Interviewer: The target is a transcriptional regulator, with this sequence: MIPTIRIIPRDVVAEKLAIAPAVLIRYEDRGLVHAVREGDVEGYSPTEVRRIWTILSFQRDLGINLAGVETILKLRDQMAQVHRRLDSFTRELRDLIERDSGSDFDSGSDVETDA

The starting binder is a nanobody, numbered sequentially along its chain: QVQLVESGGGLVQAGDSLRLSCAASGRTFSSYIMGWFRQALGKEREFVAVIGWSGGSTYYTDSVKGRFTISRDNAKNTVYLQMNSLKPEDTAVYYCARIDLDDNYGFTDSEIKYYWGQGTQVTVSS

A model of the two together, with the target as the first chain:
């Protein structure tokens, strides 16, 4: 059976990125990336490969040590959570305002003229 | 000064099992990625297995997948290689290695610093 998830084996990723396999193990050990297993093959999803590329770009191209990369990625994850909380709060507040504004305005100013 | 002492090698027959041990000196053993390499007579030293500092991530060369298991006991500063279903092709001197990765540099095998033990001979007769 061909799996529905495309997995790129570790050795293929290491070869394409021109890095020793131990570098990938270090990234996994730090919790920065996660390997998946499909049958006898252990490797990464395309999303994880892009994450590996990002980590390497920080290290090779920007000269940021691995501890710094770990901190940057952790901060990015935290900011994403703050964003999700703010989006949820803004949505709740908008819903509350729309109920109150519509109810107050329409109910209070609906006019039936006599005379 | 890193000291790595391998043990557990010997002469066995094809199909047998052996367990290699590597005792590491020093404090911070749990901070290092560890590995096993082997060198057959007349050949270059080749990668066998590597294990992360937590013991959760492992990687094996294709020829030993499913037969060999690397593990570590950080309380004992020891790395193990359980070798099952041994073949004559597994005959080699087996070396324990501490793998030092530079946080800033060192992404290829030539850039990484390895600290080697003295090796233990494994001989598998047919």
């Amino acid at each position: 059976m061909i799996p529905t998830i495309r997995i790129i084996p570790r050795d293929v990723v290491a070869e394409k990125l021109a890095i020793a396999p131990a570098v990938l193990i270090r990234y996994e050990d730090r919790g920065l990336v996660h390997a998946v297993r499909e049958g006898d093959v252990e490797g990464y999803s395309p999303t994880e490969v892009r994450r590996i590329w990002t980590i390497l770009s920080f290290q090779r191209d920007l000269g940021i040590n691995l501890a710094g990369v770990e901190t940057i990625l952790k901060l990015r994850d935290q900011m994403a959570q703050v964003h999700r909380r703010l989006d949820s709060f803004t949505r709740e507040l908008r819903d509350l305002i729309e109920r109150d504004s519509g109810s107050d305005f329409d109910s209070g100013s609906d006019v039936e003229t006599d005379a | 000064q890193v000291q790595l002492v391998e043990s557990g090698g010997g002469l066995v027959q094809a199909g047998d099992s052996l367990r290699l041990s590597c005792a590491a000196s020093g404090r911070t053993f749990s901070s290092y990625i560890m590995g096993w390499f082997r060198q057959a007579l007349g050949k270059e030293r080749e990668f066998v297995a590597v294990i992360g500092w937590s013991g959760g991530s492992t990687y094996y060369t294709d020829s030993v997948k499913g037969r060999f298991t690397i593990s570590r006991d950080n309380a004992k500063n020891t790395v193990y290689l359980q070798m099952n279903s041994l073949k004559p092709e597994d005959t080699a001197v087996y070396y324990c290695a501490r793998i030092d990765l530079d946080d800033n540099y060192g992404f290829t095998d030539s850039e990484i610093k390895y600290y080697w033990g003295q090796g233990t001979q494994v001989t598998v007769s047919s």

Where does it sit?

Designer: On a mostly helical surface. CDR2 lies along the target's I25, E28 and D29 and reaches R10. CDR1 touches I25 and R26, while CDR3 runs from A20 and A22, past R26 and R30, to L56, Q59 and R60. Every structure and outcome here comes from modelling, so each is plausible but unmeasured.

Interviewer: Take the binder swaps W53R and Y105N. What do the old residues touch?

Designer: W53, in CDR2, rests on the target's D29 and hydrogen-bonds to it, while Y105, in CDR3, has no lasting contact. Predicted affinity increases, and this candidate becomes the current lead. R53 keeps the backbone hydrogen bond and adds a salt bridge to D29, despite the nearby R30. N105 stays unengaged. A polar side chain may suit this charged spot better than tryptophan, but either swap could be responsible.

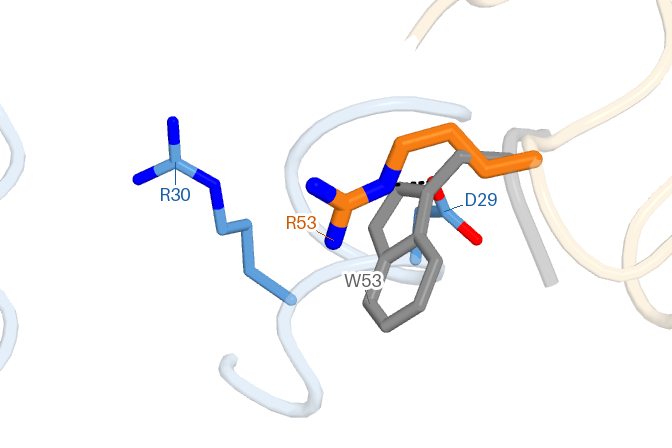
W53R beside the target's D29 and R30, with the old side chain gray, the new one orange and target residues blue. The close-ups each come from a single predicted structure, whose polar contacts are dashed; the text goes by what most predictions agree on, which may be fewer bonds.

Interviewer: What about G52E with Y59F, both in CDR2?

Designer: G52 grazes the target's I25 and D29. Y59 lies against R10, D11, P21 and I25 and hydrogen-bonds to D11's backbone. Predicted affinity is about level, so the current lead stays. F59 keeps the packing without the hydrogen bond, and E52 touches D29, bringing two negative charges together. Added contact may offset those costs.

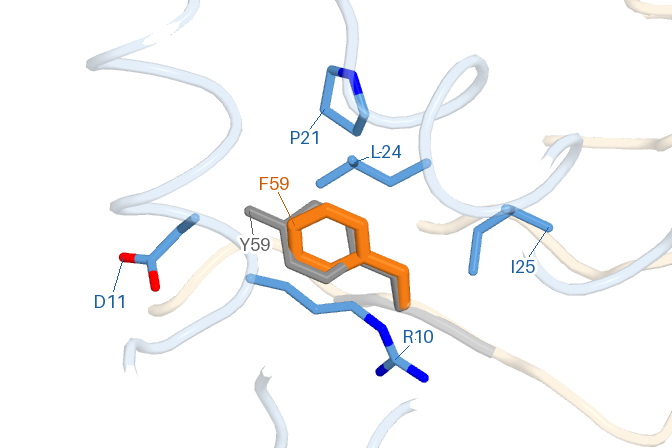
Y59F with the target's R10, D11, P21, L24 and I25.

Interviewer: And S57Y with F107V?

Designer: S57, in CDR2, sits against the target's I25 and E28, hydrogen-bonding to E28. F107, in CDR3, packs against L56, Q59 and R60 and makes a backbone hydrogen bond with A20. The pair is predicted to impair binding. Y57 reaches D29 but loses the bond to E28. V107 trades Q59 for I19 and V23, and may fill that space less well than a ring.

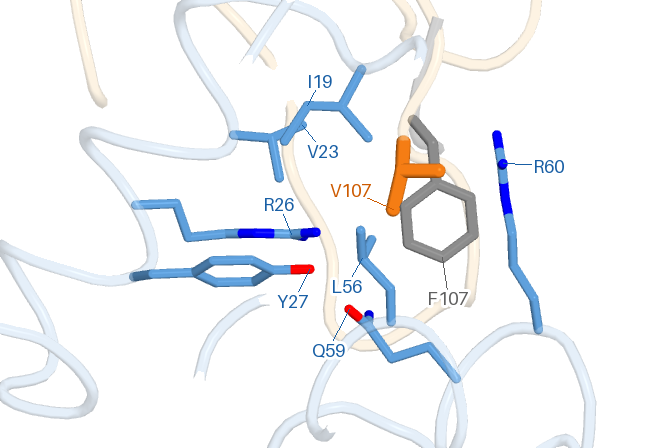
F107V among the target's I19, V23, Y27, L56, Q59 and R60.

Interviewer: How does R53A with N105R fare?

Designer: R53 has its salt bridge to the target's D29, and N105 has no steady partner. Expected affinity hardly moves, and neither swap is kept. A53 retains only the backbone bond, but the binder's S54 now hydrogen-bonds to D29, and R105 finds no partner either. The salt bridge therefore seems replaceable.

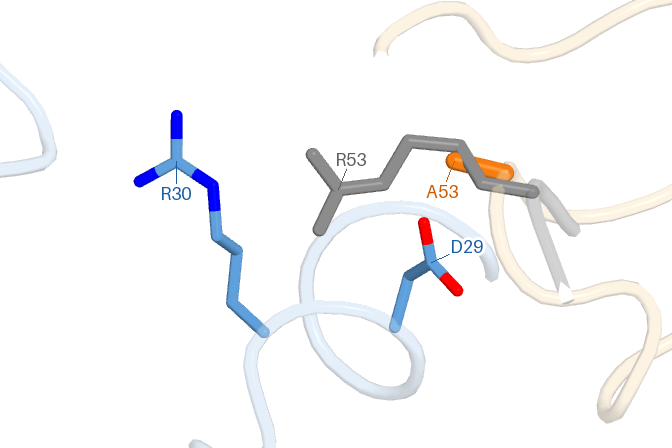
R53A next to the target's D29 and R30.

Interviewer: Suppose we make I51V and Y114S.

Designer: I51, in CDR2, only brushes the target's I25, and Y114, in CDR3, brushes A20. This candidate is expected to reduce affinity. V51 remains marginal, S114 loses touch, and the binder's S57 stops packing against E28. These small shifts explain little, though the original residues may support the loops.

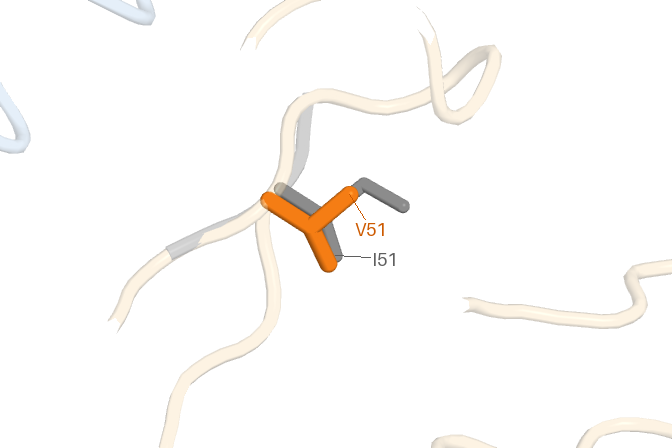
I51V, with no target residue close enough to draw.

Interviewer: What happens with S57Y and D103E?

Designer: S57 has its bond to the target's E28. D103, in CDR3, forms a salt bridge with R26, makes a backbone hydrogen bond to Q59 and lies against N65 and L66. Predicted affinity decreases. The longer E103 pairs with R30 instead and hydrogen-bonds to the backbones of L66 and A67. Y57 again loses the E28 bond, a plausible cost shared by both tyrosine candidates.

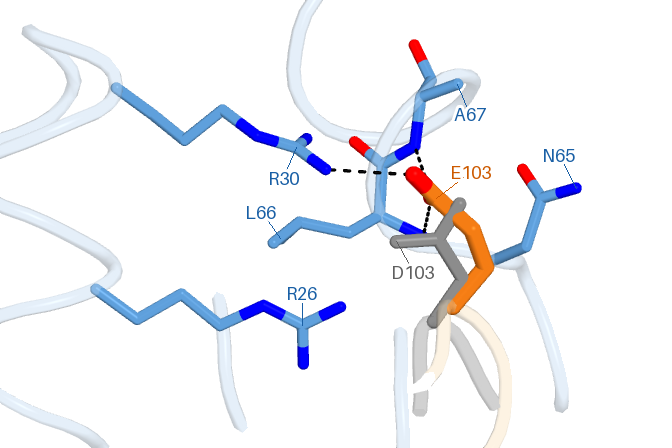
D103E with the target's R26, R30, N65, L66 and A67.

Interviewer: Next, G52S with Y59D?

Designer: G52 makes only glancing contact, whereas Y59 spans the target's R10, D11, P21 and I25. Together the swaps are predicted to improve binding, and both enter the current lead. S52 settles against D29, while D59 keeps just R10 and I25. Elsewhere, the binder's D103 loses its salt bridge to R26. Serine may fill a small gap, and aspartate may complement R10's charge, although no salt bridge appears there.

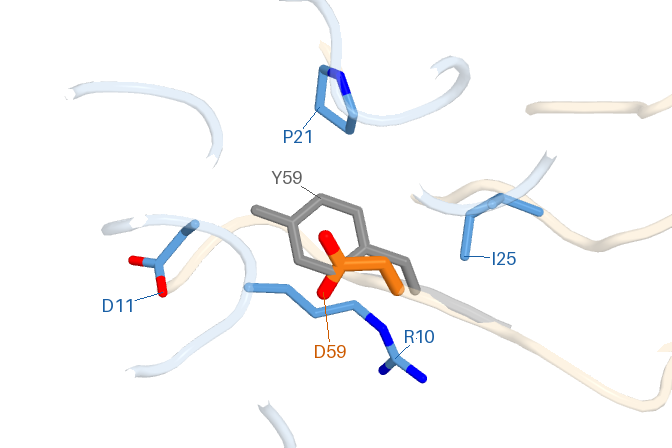
Y59D near the target's R10, D11, P21 and I25.

Interviewer: What do D103M and N105S do?

Designer: D103 now sits loosely among the target's R26, R30, Q59, N65 and L66, and N105 is still free. Predicted affinity decreases sharply. No reliable bound arrangement emerges, so there are no new contacts to read. Since position 105 has accepted quite different residues, I suspect the loss of an acid beside two arginines.

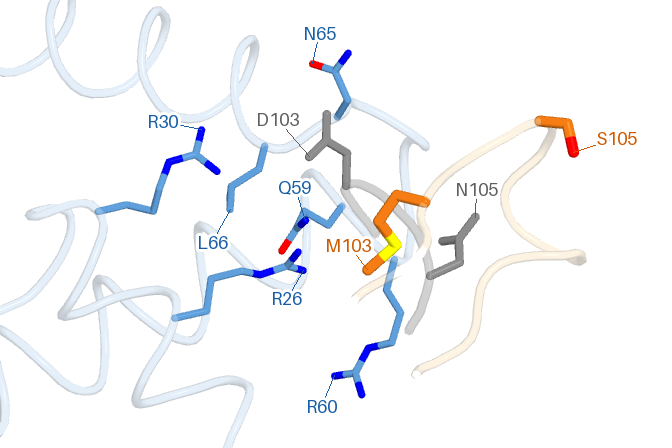
D103M and N105S overlaid on the current lead's pose, near the target's R26, R30, Q59, R60, N65 and L66.

Interviewer: Consider S52Y with F107Y.

Designer: S52 rests on the target's D29, and F107 on L56, Q59 and R60. The candidate is expected to reduce affinity greatly, and the model cannot place it with confidence. Tyrosine may be too large at 52, or its hydroxyl may be unwelcome at 107.

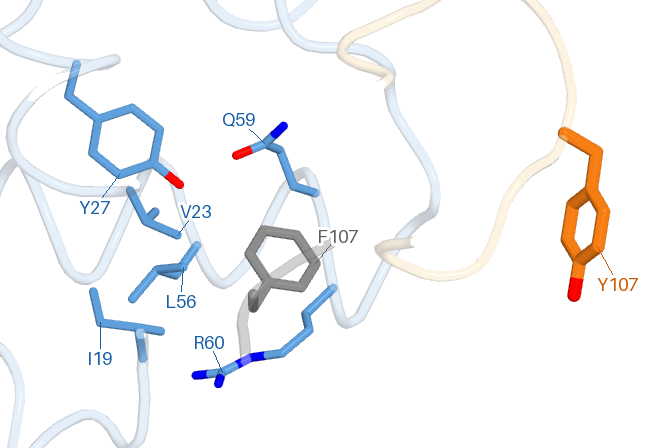
F107Y overlaid on the current lead's pose, among the target's I19, V23, Y27, L56, Q59 and R60.

Interviewer: And S57L with D109S?

Designer: S57 hydrogen-bonds to the target's E28, while D109, in CDR3, just skims A20. These swaps are predicted to impair binding. S109 still skims A20. Like tyrosine, L57 reaches D29 and gives up the E28 bond, and the binder's I33, S52 and R53 each lose packing. Bulk at 57 may unseat its neighbors.

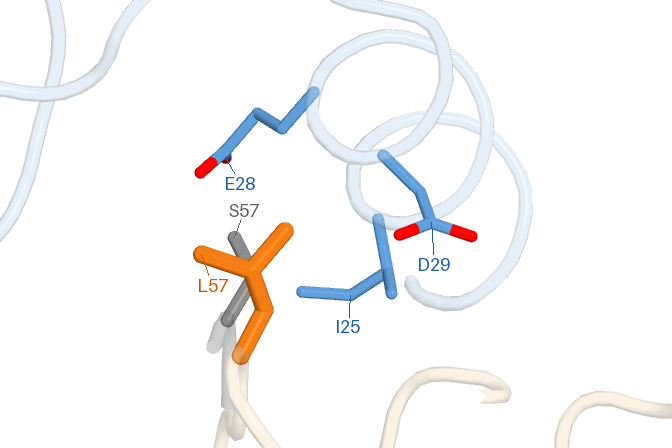
S57L against the target's I25, E28 and D29.

Interviewer: What about S52Y with G106A?

Designer: S52 touches the target's D29, and G106, in CDR3, grazes V23 and R26. There is a steep decrease in predicted affinity, with no dependable pose. Both S52Y candidates behave this way, which suggests crowding at 52, although losing glycine could also strain CDR3.

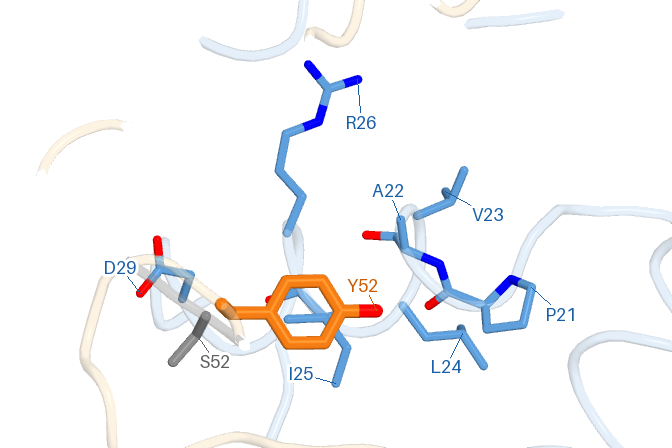
S52Y overlaid on the current lead's pose, near the target's P21, A22, I25, R26 and D29.

Interviewer: How about I33M and L101N?

Designer: I33, in CDR1, lies against the target's I25 and R26, and L101, in CDR3, against A22 and R26. The pair is expected to enhance affinity and joins the current lead. M33 adds A22, while N101 has no steady contact and the binder's I99 leaves A22. A backbone hydrogen bond to R26 passes from the binder's D102 to D100. Flexible methionine may cover this patch better as CDR3 resettles, but the swaps' effects cannot be separated.

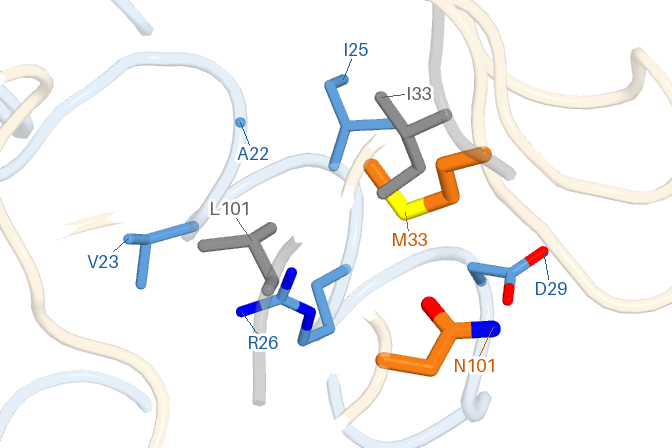
I33M and L101N by the target's A22, V23, I25, R26 and D29.

Interviewer: What comes of T58P with I112F?

Designer: T58, in CDR2, makes a backbone hydrogen bond to the target's R10. I112, in CDR3, lightly touches A20, A22 and V23. The candidate is predicted to impair binding severely. P58 keeps its bond, and F112 presses against A22, V23 and R26, but the binder's D100 loses its bond to R26. The ring may displace CDR3, or proline may strain CDR2.

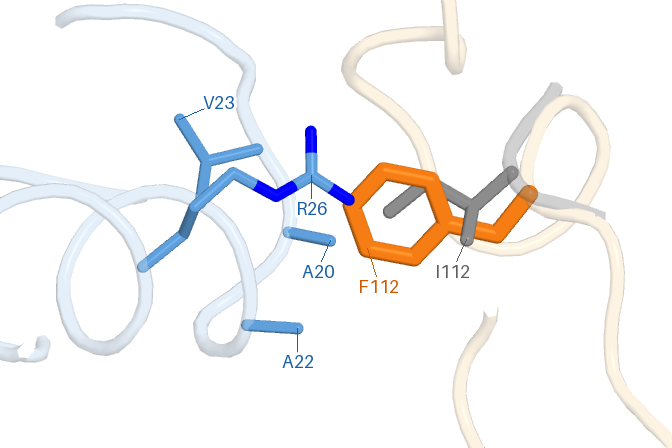
I112F beside the target's A20, A22, V23 and R26.

Interviewer: And D59R with D109T?

Designer: D59 lies against the target's R10 and I25, and D109 is at the edge of A20. Predicted affinity decreases heavily, and no convincing complex forms. Repulsion between R59 and R10 is a reasonable guess, since neutral and acidic residues are tolerated at 59, though D109T may contribute.

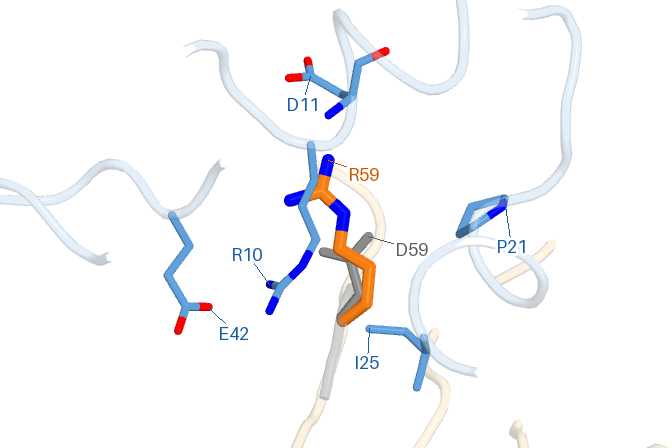
D59R overlaid on the current lead's pose, near the target's R10, D11, P21, I25 and E42.

Interviewer: What about D103W with Y114F?

Designer: D103 now forms a salt bridge with the target's R30 and packs against N65 and L66, while Y114 brushes A22. This pair is expected to reduce affinity drastically, leaving the pose uncertain. As with methionine, a hydrophobic residue at 103 probably suits the arginines poorly.

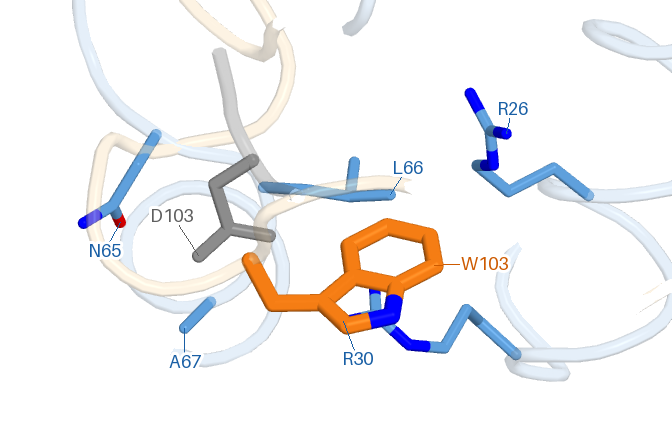
D103W overlaid on the current lead's pose, among the target's R26, R30, N65, L66 and A67.

Interviewer: Which design comes out best overall?

Designer: The one carrying I33M, G52S, W53R, Y59D, L101N and Y105N. Its predicted affinity is far above the start's, and its interface is modelled with confidence: QVQLVESGGGLVQAGDSLRLSCAASGRTFSSYMMGWFRQALGKEREFVAVISRSGGSTDYTDSVKGRFTISRDNAKNTVYLQMNSLKPEDTAVYYCARIDNDDNNGFTDSEIKYYWGQGTQVTVSS

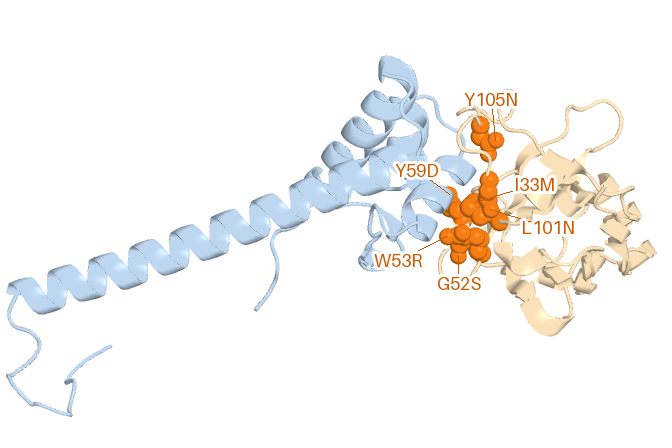
The final complex, with the target pale blue, the binder pale orange and side chains that differ from the start as orange spheres.

Interviewer: So what does this target want from a binder?

Designer: The predictions favor hydrophobic cover for the target's P21, A22 and I25, supplied by the binder's M33, F47 and V50. They favor phenylalanine at binder position 107, against the target's V23, L56, Q59 and R60. Backbone hydrogen bonds from binder positions 53, 58, 100 and 107 hold the target's D29, R10, R26 and A20, respectively.

Around that core, they favor serine at 52 against D29, serine at 57 bonding to E28, and aspartate at 59 near R10 and at 103 near R30. Arginine suits 53, though alanine also seems tolerated, and 105 appears permissive.

They disfavor tyrosine at 52, bulk at 57, arginine at 59, hydrophobic residues at 103, valine or tyrosine at 107, and the pairings of P58 with F112 and V51 with S114. Every swap comes with a partner, so the firmest lessons are those that recur, at 52, 57 and 103.